# Minibinder variants against AP-1 subunit sigma 3

Target sequence: MIHFILLFSRQGKLRLQKWYTTLPDKERKKITREIVQTILARNQKMSSFVDWKDLKLVYKRCMLVYIFAVQ

Starting binder sequence: SKERVNILVNLIKPLIPLIQEVIDKIKAMMENGASEDKIDIQVEILESLVSILKPVIKMLKAMSGDYPKLIKRAEKTIKKAEKFVKEYKKAKSQ

Predicted starting complex, target first:
Amino acid sequence: MIHFILLFSRQGKLRLQKWYTTLPDKERKKITREIVQTILARNQKMSSFVDWKDLKLVYKRCMLVYIFAVQ
Amino acid sequence: SKERVNILVNLIKPLIPLIQEVIDKIKAMMENGASEDKIDIQVEILESLVSILKPVIKMLKAMSGDYPKLIKRAEKTIKKAEKFVKEYKKAKSQ
Repeated sequence: MIHFILLFSRQGKLRLQKWYTTLPDKERKKITREIVQTILARNQKMSSFVDWKDLKLVYKRCMLVYIFAVQ
Repeated sequence: SKERVNILVNLIKPLIPLIQEVIDKIKAMMENGASEDKIDIQVEILESLVSILKPVIKMLKAMSGDYPKLIKRAEKTIKKAEKFVKEYKKAKSQ
């Protein structure tokens, strides 16, 4: 089941967010910050599955960084 | 493997309506007179979503024959998005 889709720039600017789970705005912002920080710290050529808490993040680094959380 | 097929299917399914949602947002922005710079950002997002969906469909086709209706829906959505982007860029350059 997909939980969210986040697209953000290489500089960390959020371009699109789509949430498939009901979460308070404060929690969405916290998750977004943690994920952006985690993904931008990784090597720019990497794209992979990353375990984050109890979710699997599927991401690809291109012109925009794409993140899909799948459980 | 079945796990990888499920991951691909669960990625394709939400991408279809998301692509349509972005198309609709661009249309609404054009109708409301939004700036070209803001619209261009949404077109970049649309192109990025298409660029993700294409290889995912290719991988699903190589791994499974069980999802022909989903694949057809996804391919139709891609064609619609590509036509929309082409027409937008043509109109912008004129």

The target came from adaptor related protein complex 1 (AP-1) subunit sigma 3. The site lay mostly on its strands, where hydrophobic and aromatic residues (Ile5, Leu7, Leu16, Phe49, Val58, Tyr66, Phe68) mixed with basic ones (Arg15, Lys18, Lys56, Lys60). The 94-residue binder faced this surface with helices 1 and 2.

Nothing was assayed: all structures and effects on binding were model predictions. Each round edited the reference, meaning the best design up to that point, and was compared with it.

## Round 1: Pro14→Tyr, Glu21→Trp, Ser48→Phe

What Pro14→Tyr, Glu21→Trp and Ser48→Phe did together was reduce predicted binding. In helix 1, Pro14 had rested against target Ile2 and Tyr20, and Glu21 had formed a salt bridge with target Lys18. Ser48 in helix 2 had no regular partner. Tryptophan could not preserve the charge pair, but the variant could not be placed reliably, so the cause remained open. The starting design stayed the reference.

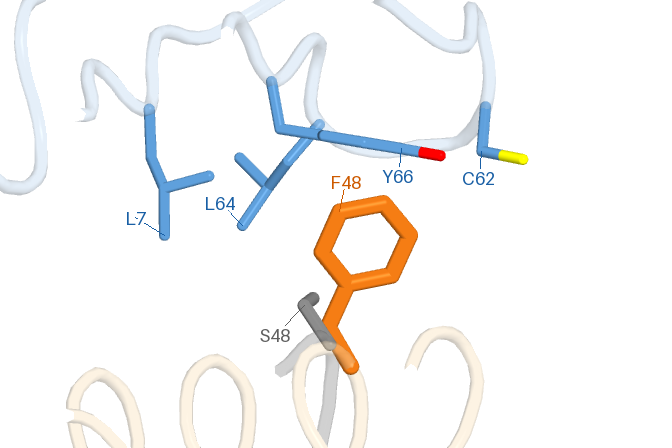
Ser48→Phe near target Leu7 and Tyr66, with the old side chain gray, the new one orange and target residues blue. Each close-up shows one of several predicted models, with close polar atoms joined by dashes; the description keeps to bonds found in a majority of the models.

## Round 2: Leu11→Ser, Ser48→Ile, Ser51→Met

The variant with Leu11→Ser, Ser48→Ile and Ser51→Met was expected to bind less tightly than the reference. Binder Leu11 had only grazed target Phe68, and neither original serine had a consistent contact. Serine at 11 made helix 1 less hydrophobic, though no dependable model of the complex showed whether that mattered. The edits were dropped.

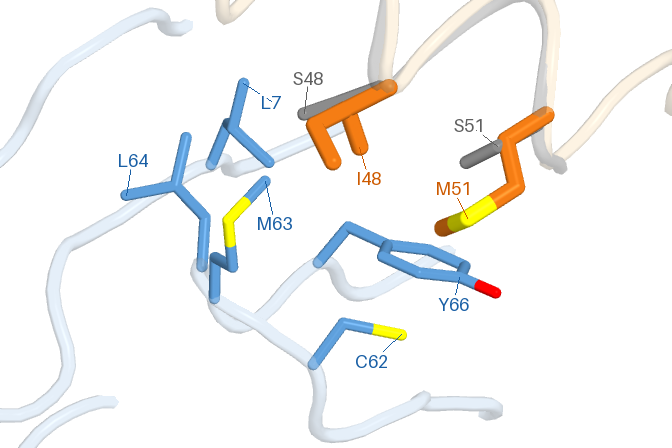
Ser48→Ile and Ser51→Met near target Leu7, Met63 and Tyr66.

## Round 3: Pro55→Ser

Assessed for binding, the Pro55→Ser variant was predicted to hold the target far more strongly than the reference. The proline, in helix 2, had made no lasting contact, whereas serine lay against target Lys60 and hydrogen-bonded to it. Proline also lacks the backbone NH needed for helical hydrogen bonding, so a more regular helix may have contributed. This variant became the reference.

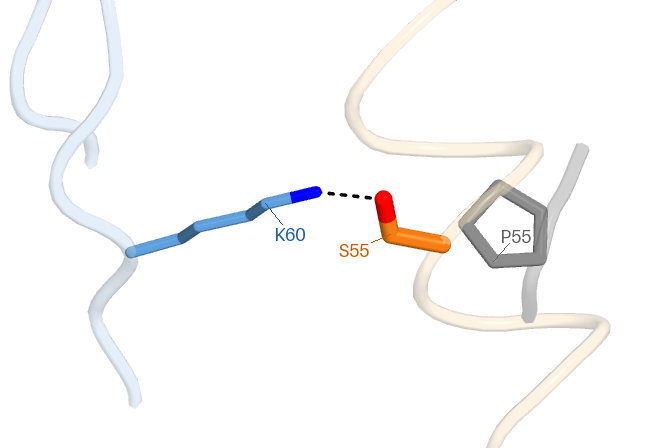
Pro55→Ser beside target Lys60.

## Round 4: Arg4→Trp

In computed binding, the Arg4→Trp variant was impaired. Arg4, early in helix 1, had leaned on target Phe49. Tryptophan kept that contact and reached target Lys56, but binder Ile7 lost its own contact with target Phe49. The large ring may have gained ground at its neighbour's expense, and it was not kept.

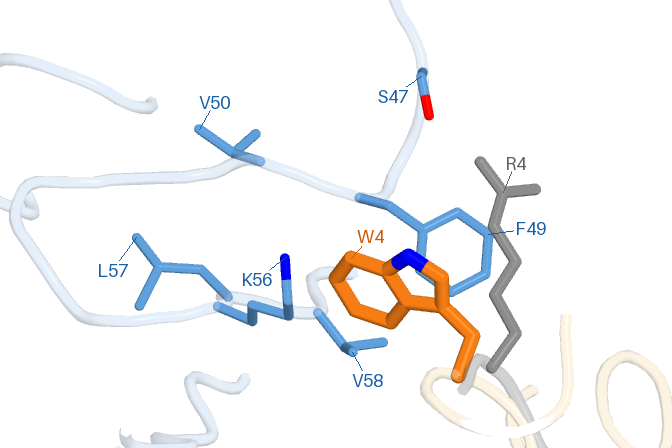
Arg4→Trp near target Phe49, Lys56 and Val58.

## Round 5: Leu8→Tyr, Glu21→Ala

What Leu8→Tyr and Glu21→Ala did was sharply reduce modelled binding. Binder Leu8 had touched target Phe49 and Glu21 had paired with target Lys18; neither replacement held a contact. Elsewhere, binder Ile7 left target Lys56 and binder Leu15 left target Ile5, although binder Ile52 met target Phe68. Helix 1 apparently loosened, through either edit or both, and the reference stood.

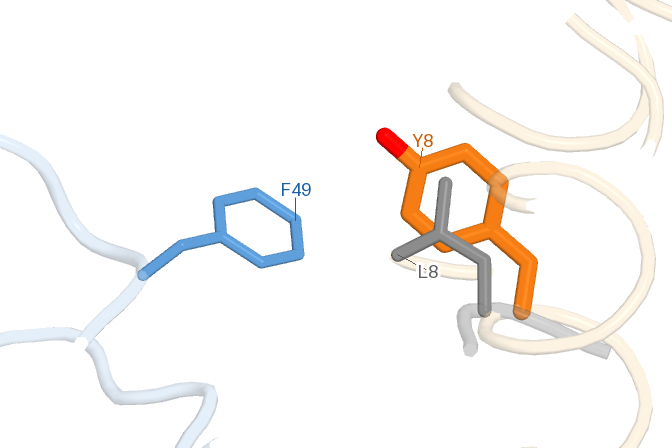
Leu8→Tyr beside target Phe49.

## Round 6: Ile45→Gln, Leu49→Phe, Ser55→Glu

Taken together, Ile45→Gln, Leu49→Phe and Ser55→Glu were expected to make binding far less tight. Along helix 2, position 45 still touched target Leu16, while position 49 switched from target Leu7 to Leu16. Glu55 stayed against target Lys60 but lacked serine's hydrogen bond and formed no salt bridge, despite the complementary charge. Helix 1 also lost contacts, including the bridge from Glu21 to target Lys18, suggesting a disturbance across the interface. None of the edits was retained.

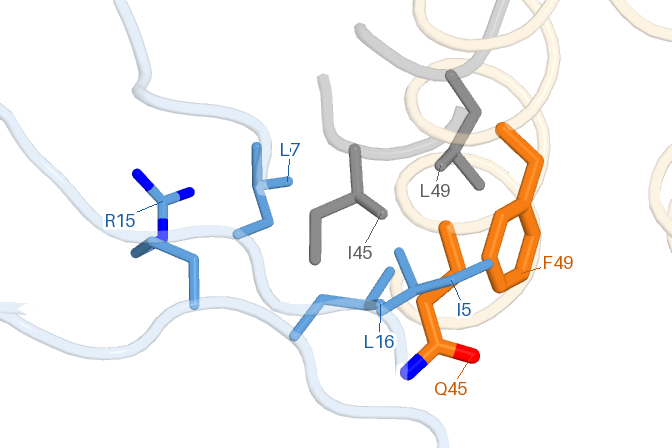
Ile45→Gln and Leu49→Phe near target Leu7, Arg15 and Leu16.

## Round 7: Val22→Tyr, Lys38→Ala, Ile41→Asp

With Val22→Tyr, Lys38→Ala and Ile41→Asp, binding was computed to be stronger than for the reference. In helix 1, Val22 had scarcely reached target Leu16, and the longer tyrosine settled against it. In helix 2, Asp41 formed a salt bridge with target Arg15, where isoleucine had lacked a stable contact in the reference. Position 38 had no regular partner before or after.

Binder Leu49 also moved from target Leu7 to Leu16, binder Ile7 gained target Val58, and binder Leu18 lost target Ile5. No single edit could be credited, and all three were carried forward.

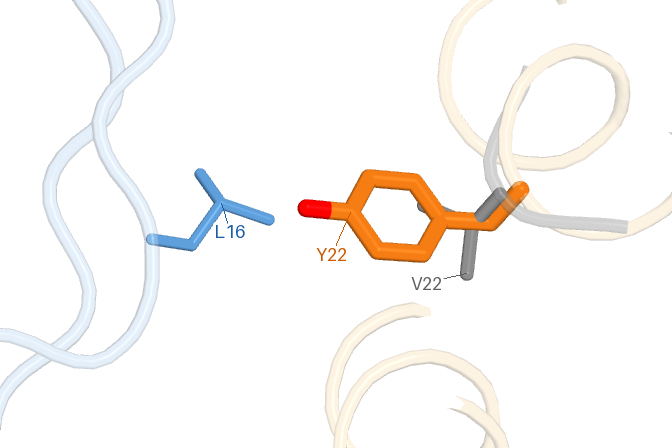
Val22→Tyr beside target Leu16.

## Round 8: Leu11→Ile, Leu49→Pro

Binding-wise, the variant with Leu11→Ile and Leu49→Pro was predicted to be badly impaired. Binder position 11 kept target Phe68 but traded Ile5 for Val58. Pro49 gave up leucine's contact with target Leu16 and merely brushed target Tyr66, while binder Leu8 and Leu15 lost their packing. A proline distorting helix 2 was a plausible cause, though it was not tested alone. The reference was unchanged.

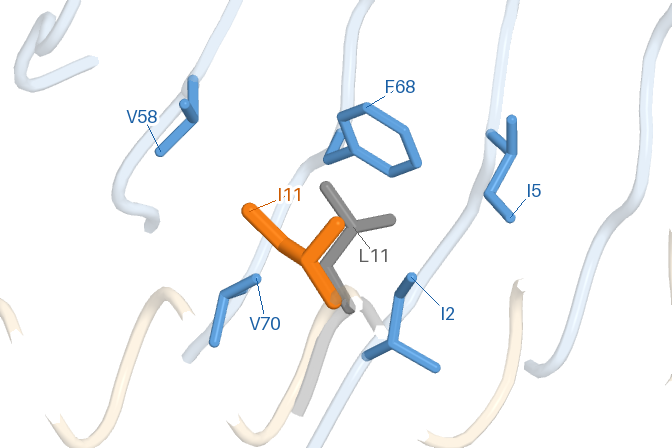
Leu11→Ile near target Ile5, Val58 and Phe68.

## Round 9: Pro14→Ala, Ile52→Phe

What Pro14→Ala and Ile52→Phe did was boost predicted binding. Binder Ala14 kept target Ile2 but let go of Tyr20. Binder Ile52 had touched target Tyr66, and phenylalanine spanned both that ring and target Lys60. The binder shifted, bringing its Leu18 onto target Ile5 and its Ile45 onto target Leu7, and taking its Ile7 off target Phe49.

An aromatic ring suits both a tyrosine and the aliphatic stem of a lysine, and alanine suits a helix better than proline does, so either edit could have helped. Both entered the reference.

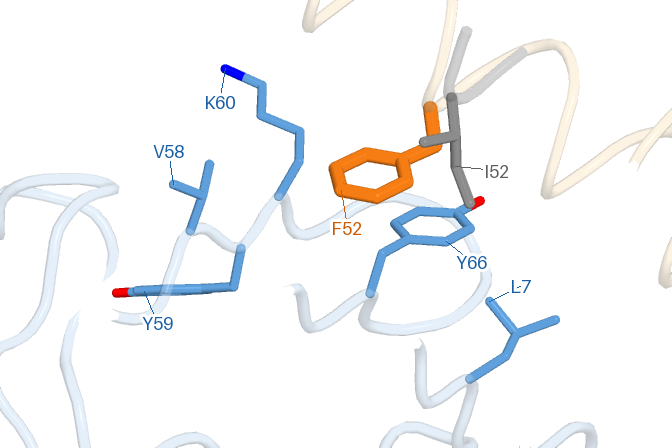
Ile52→Phe near target Lys60 and Tyr66.

## Round 10: Arg4→Trp

Taken alone, Arg4→Trp was expected to leave binding about as tight as in this reference. Arginine had touched target Phe49, and tryptophan added target Lys56, Leu57 and Val58. Binder Phe52 and Met59 gained contacts too, with no net benefit. Unlike in round 4, binder Ile7 had no contact with target Phe49 to lose, which may explain the milder result. Arg4 stayed.

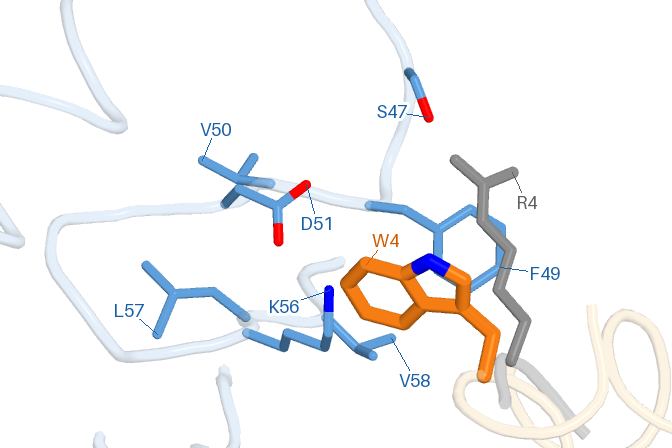
Arg4→Trp near target Phe49, Lys56, Leu57 and Val58.

## Round 11: Asp41→Ala

The Asp41→Ala variant was modelled as binding about as strongly as the reference. Alanine removed the salt bridge with target Arg15, and binder Ile45 also lost touch with that arginine. The bridge therefore seemed to add little, perhaps because pairing charges costs them favorable interactions with water. The reference kept Asp41.

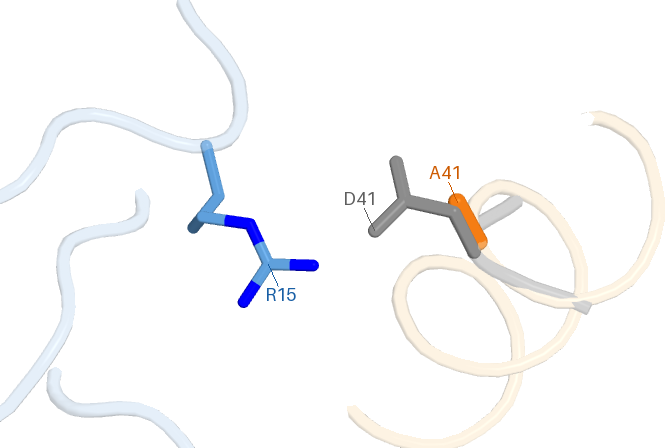
Asp41→Ala beside target Arg15.

## Round 12: Leu8→Trp, Leu49→Val

In predicted binding, the variant with Leu8→Trp and Leu49→Val was impaired. Binder Trp8 retained target Phe49 and added Val58, but the shorter Val49 only skimmed target Leu16 and Tyr66. Binder Glu3 and Ile7 both left target Lys56, breaking the Glu3 salt bridge, although binder Ser55 regained its hydrogen bond to target Lys60. Excess bulk at 8 or lost reach at 49 could have been responsible, and neither edit was kept.

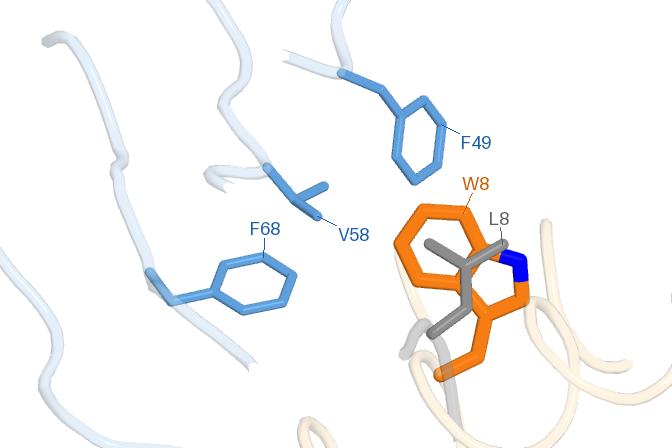
Leu8→Trp near target Phe49, Val58 and Phe68.

## Round 13: Arg4→Met, Tyr22→Phe

The effect of Arg4→Met and Tyr22→Phe was to reduce computed binding. Like their predecessors, binder Met4 lay against target Phe49 and binder Phe22 against target Leu16. Binder Ser55 also recovered its hydrogen bond to target Lys60. These contacts did not explain the decline, and the reference stood.

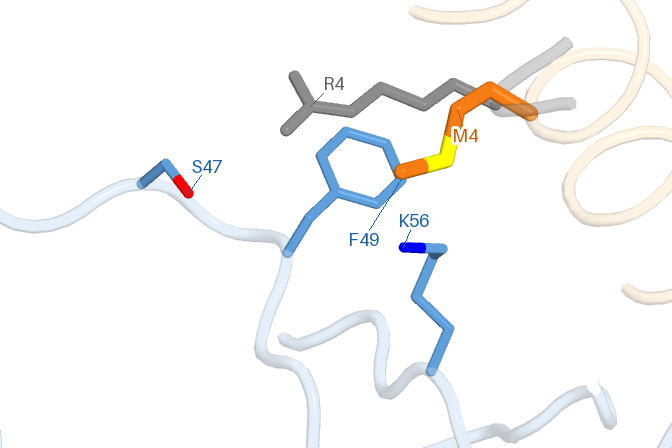
Arg4→Met near target Ser47, Phe49 and Lys56.

## Round 14: Ala34→Asp

On its own, Ala34→Asp gave a variant expected to bind about as tightly as the reference. This binder loop position had no persistent target contact with either side chain, so the added charge presumably had little to act on. It was not carried forward.

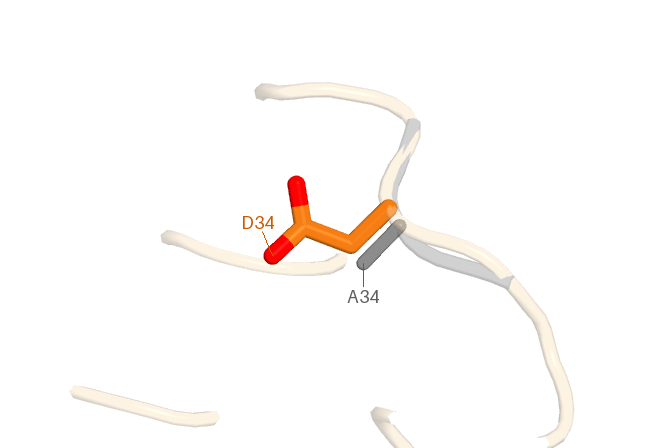
Ala34→Asp, with no target residue near enough to draw.

## Round 15: Asp41→Gln, Ser48→Phe

The variant with Asp41→Gln and Ser48→Phe was predicted to bind less strongly than the reference. Binder Gln41 lost the bridge to target Arg15. Binder Ser48 had by now nestled against target Leu7 and Tyr66, with a backbone hydrogen bond to the latter, and phenylalanine kept only Leu7. Binder Leu11 also left target Ile5, while binder Ser51 gained a hydrogen bond to target Lys60. Since round 11 had tolerated losing the bridge, bulk at 48 was the likelier problem. Both edits were dropped.

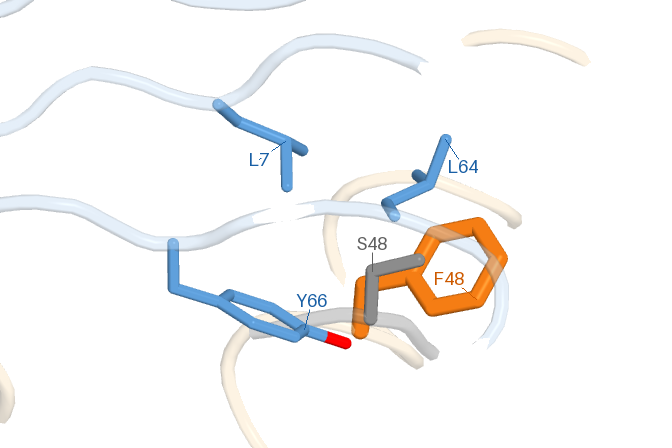
Ser48→Phe near target Leu7, Leu64 and Tyr66.

## Round 16: Glu3→Arg, Ile7→Leu, Leu8→Lys

Binding-wise, the variant with Glu3→Arg, Ile7→Leu and Leu8→Lys was modelled as severely impaired. Binder Arg3 lost glutamate's salt bridge with target Lys56 and just grazed target Gln71. Position 7 exchanged target Lys56, Phe68 and Val70 for Phe49, Val58 and Ala69, and binder Lys8 hardly reached target Phe49. Extra positive charge probably suited this basic and hydrophobic patch poorly. The reference was retained.

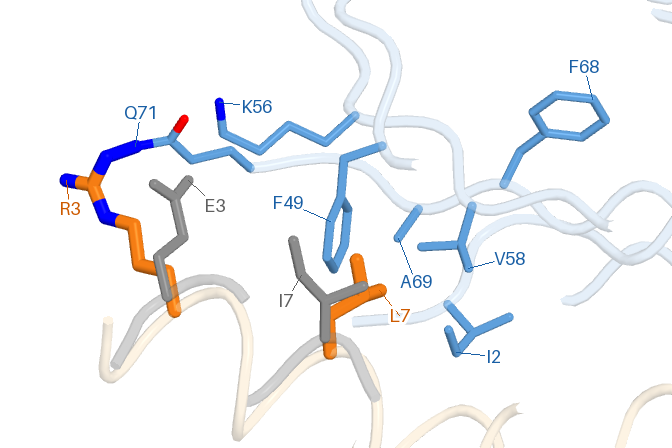
Ile7→Leu and Glu3→Arg near target Phe49, Lys56, Val58 and Gln71.

## Round 17: Leu8→Lys, Ala14→Arg, Leu15→Ile

What Leu8→Lys, Ala14→Arg and Leu15→Ile did was greatly reduce predicted binding. Binder Arg14 reached target Tyr20 as well as Ile2, but Lys8 lost target Phe49, and Ile15 kept only a faint touch on target Ile5. Binder Glu3 and Arg4 also parted from target Lys56 and Phe49, respectively. As in round 16, lysine at 8 accompanied a loosened start to helix 1, making it a suspect without isolating it. The edits were discarded.

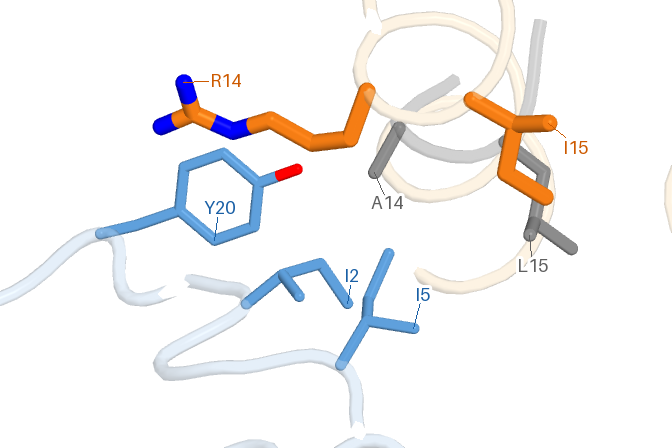
Ala14→Arg and Leu15→Ile near target Ile2, Ile5 and Tyr20.

## Round 18: Leu8→Tyr, Tyr22→Phe, Asp41→Glu

Taken together, Leu8→Tyr, Tyr22→Phe and Asp41→Glu were expected to make binding less tight. Each position kept its target partner: Phe49, Leu16 and the salt-bridged Arg15, respectively. Binder Leu11 moved from target Ile5 to Ile2, while binder Ile7 and Ser51 gained contacts. No clear cause emerged, and the reference stood.

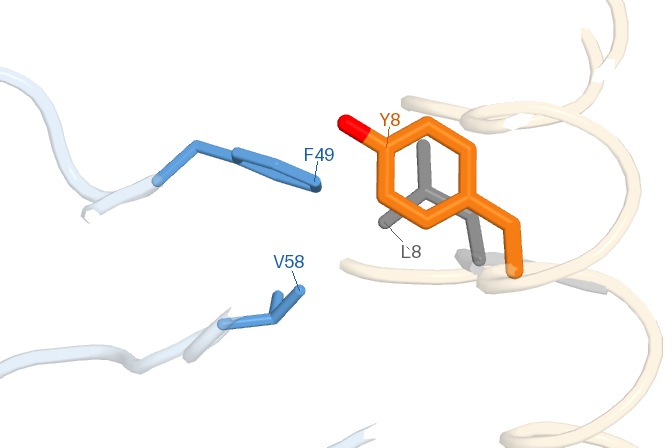
Leu8→Tyr near target Phe49 and Val58.

## The resulting design

The round 9 variant was the best overall, with far better predicted binding than the start and a confidently modelled interface. It carried Pro14→Ala, Val22→Tyr, Lys38→Ala, Ile41→Asp, Ile52→Phe and Pro55→Ser.

Final binder sequence: SKERVNILVNLIKALIPLIQEYIDKIKAMMENGASEDAIDDQVEILESLVSFLKSVIKMLKAMSGDYPKLIKRAEKTIKKAEKFVKEYKKAKSQ

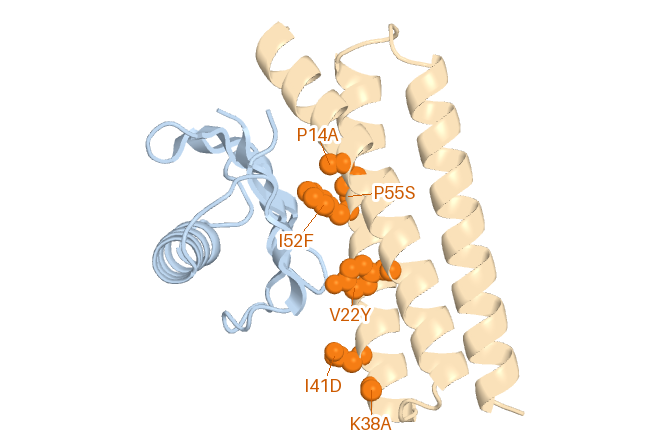
The final complex, with the target pale blue, the binder pale orange and side chains that differ from the start as orange spheres.

## What the target wanted from a binder

The predictions favored an aliphatic stripe along binder helix 1: Ile7 and Leu11 on target Phe68, Leu8 on target Phe49, and Leu11, Leu15 and Leu18 around target Ile5. Acidic Glu3 and Glu21 flanked the stripe, pairing with target Lys56 and Lys18. Binder Ala14 met target Ile2, and binder Tyr22 reached target Leu16.

On helix 2, they favored hydrophobic Ile45 and Leu49 against target Leu16, a small Ser48 and an aromatic Phe52 at target Tyr66, and Ser55 beside target Lys60. Serine in place of proline at 55 was the only gain traced to a single edit. The salt bridge from binder Asp41 appeared dispensable, and the extra contacts of tryptophan at 4 brought no benefit.

Mostly on the evidence of combined edits, the predictions argued against proline in the contacting helices, lysine or large rings at binder position 8, bulky residues at 48, phenylalanine at 22, and removal of the acids at 3 and 21.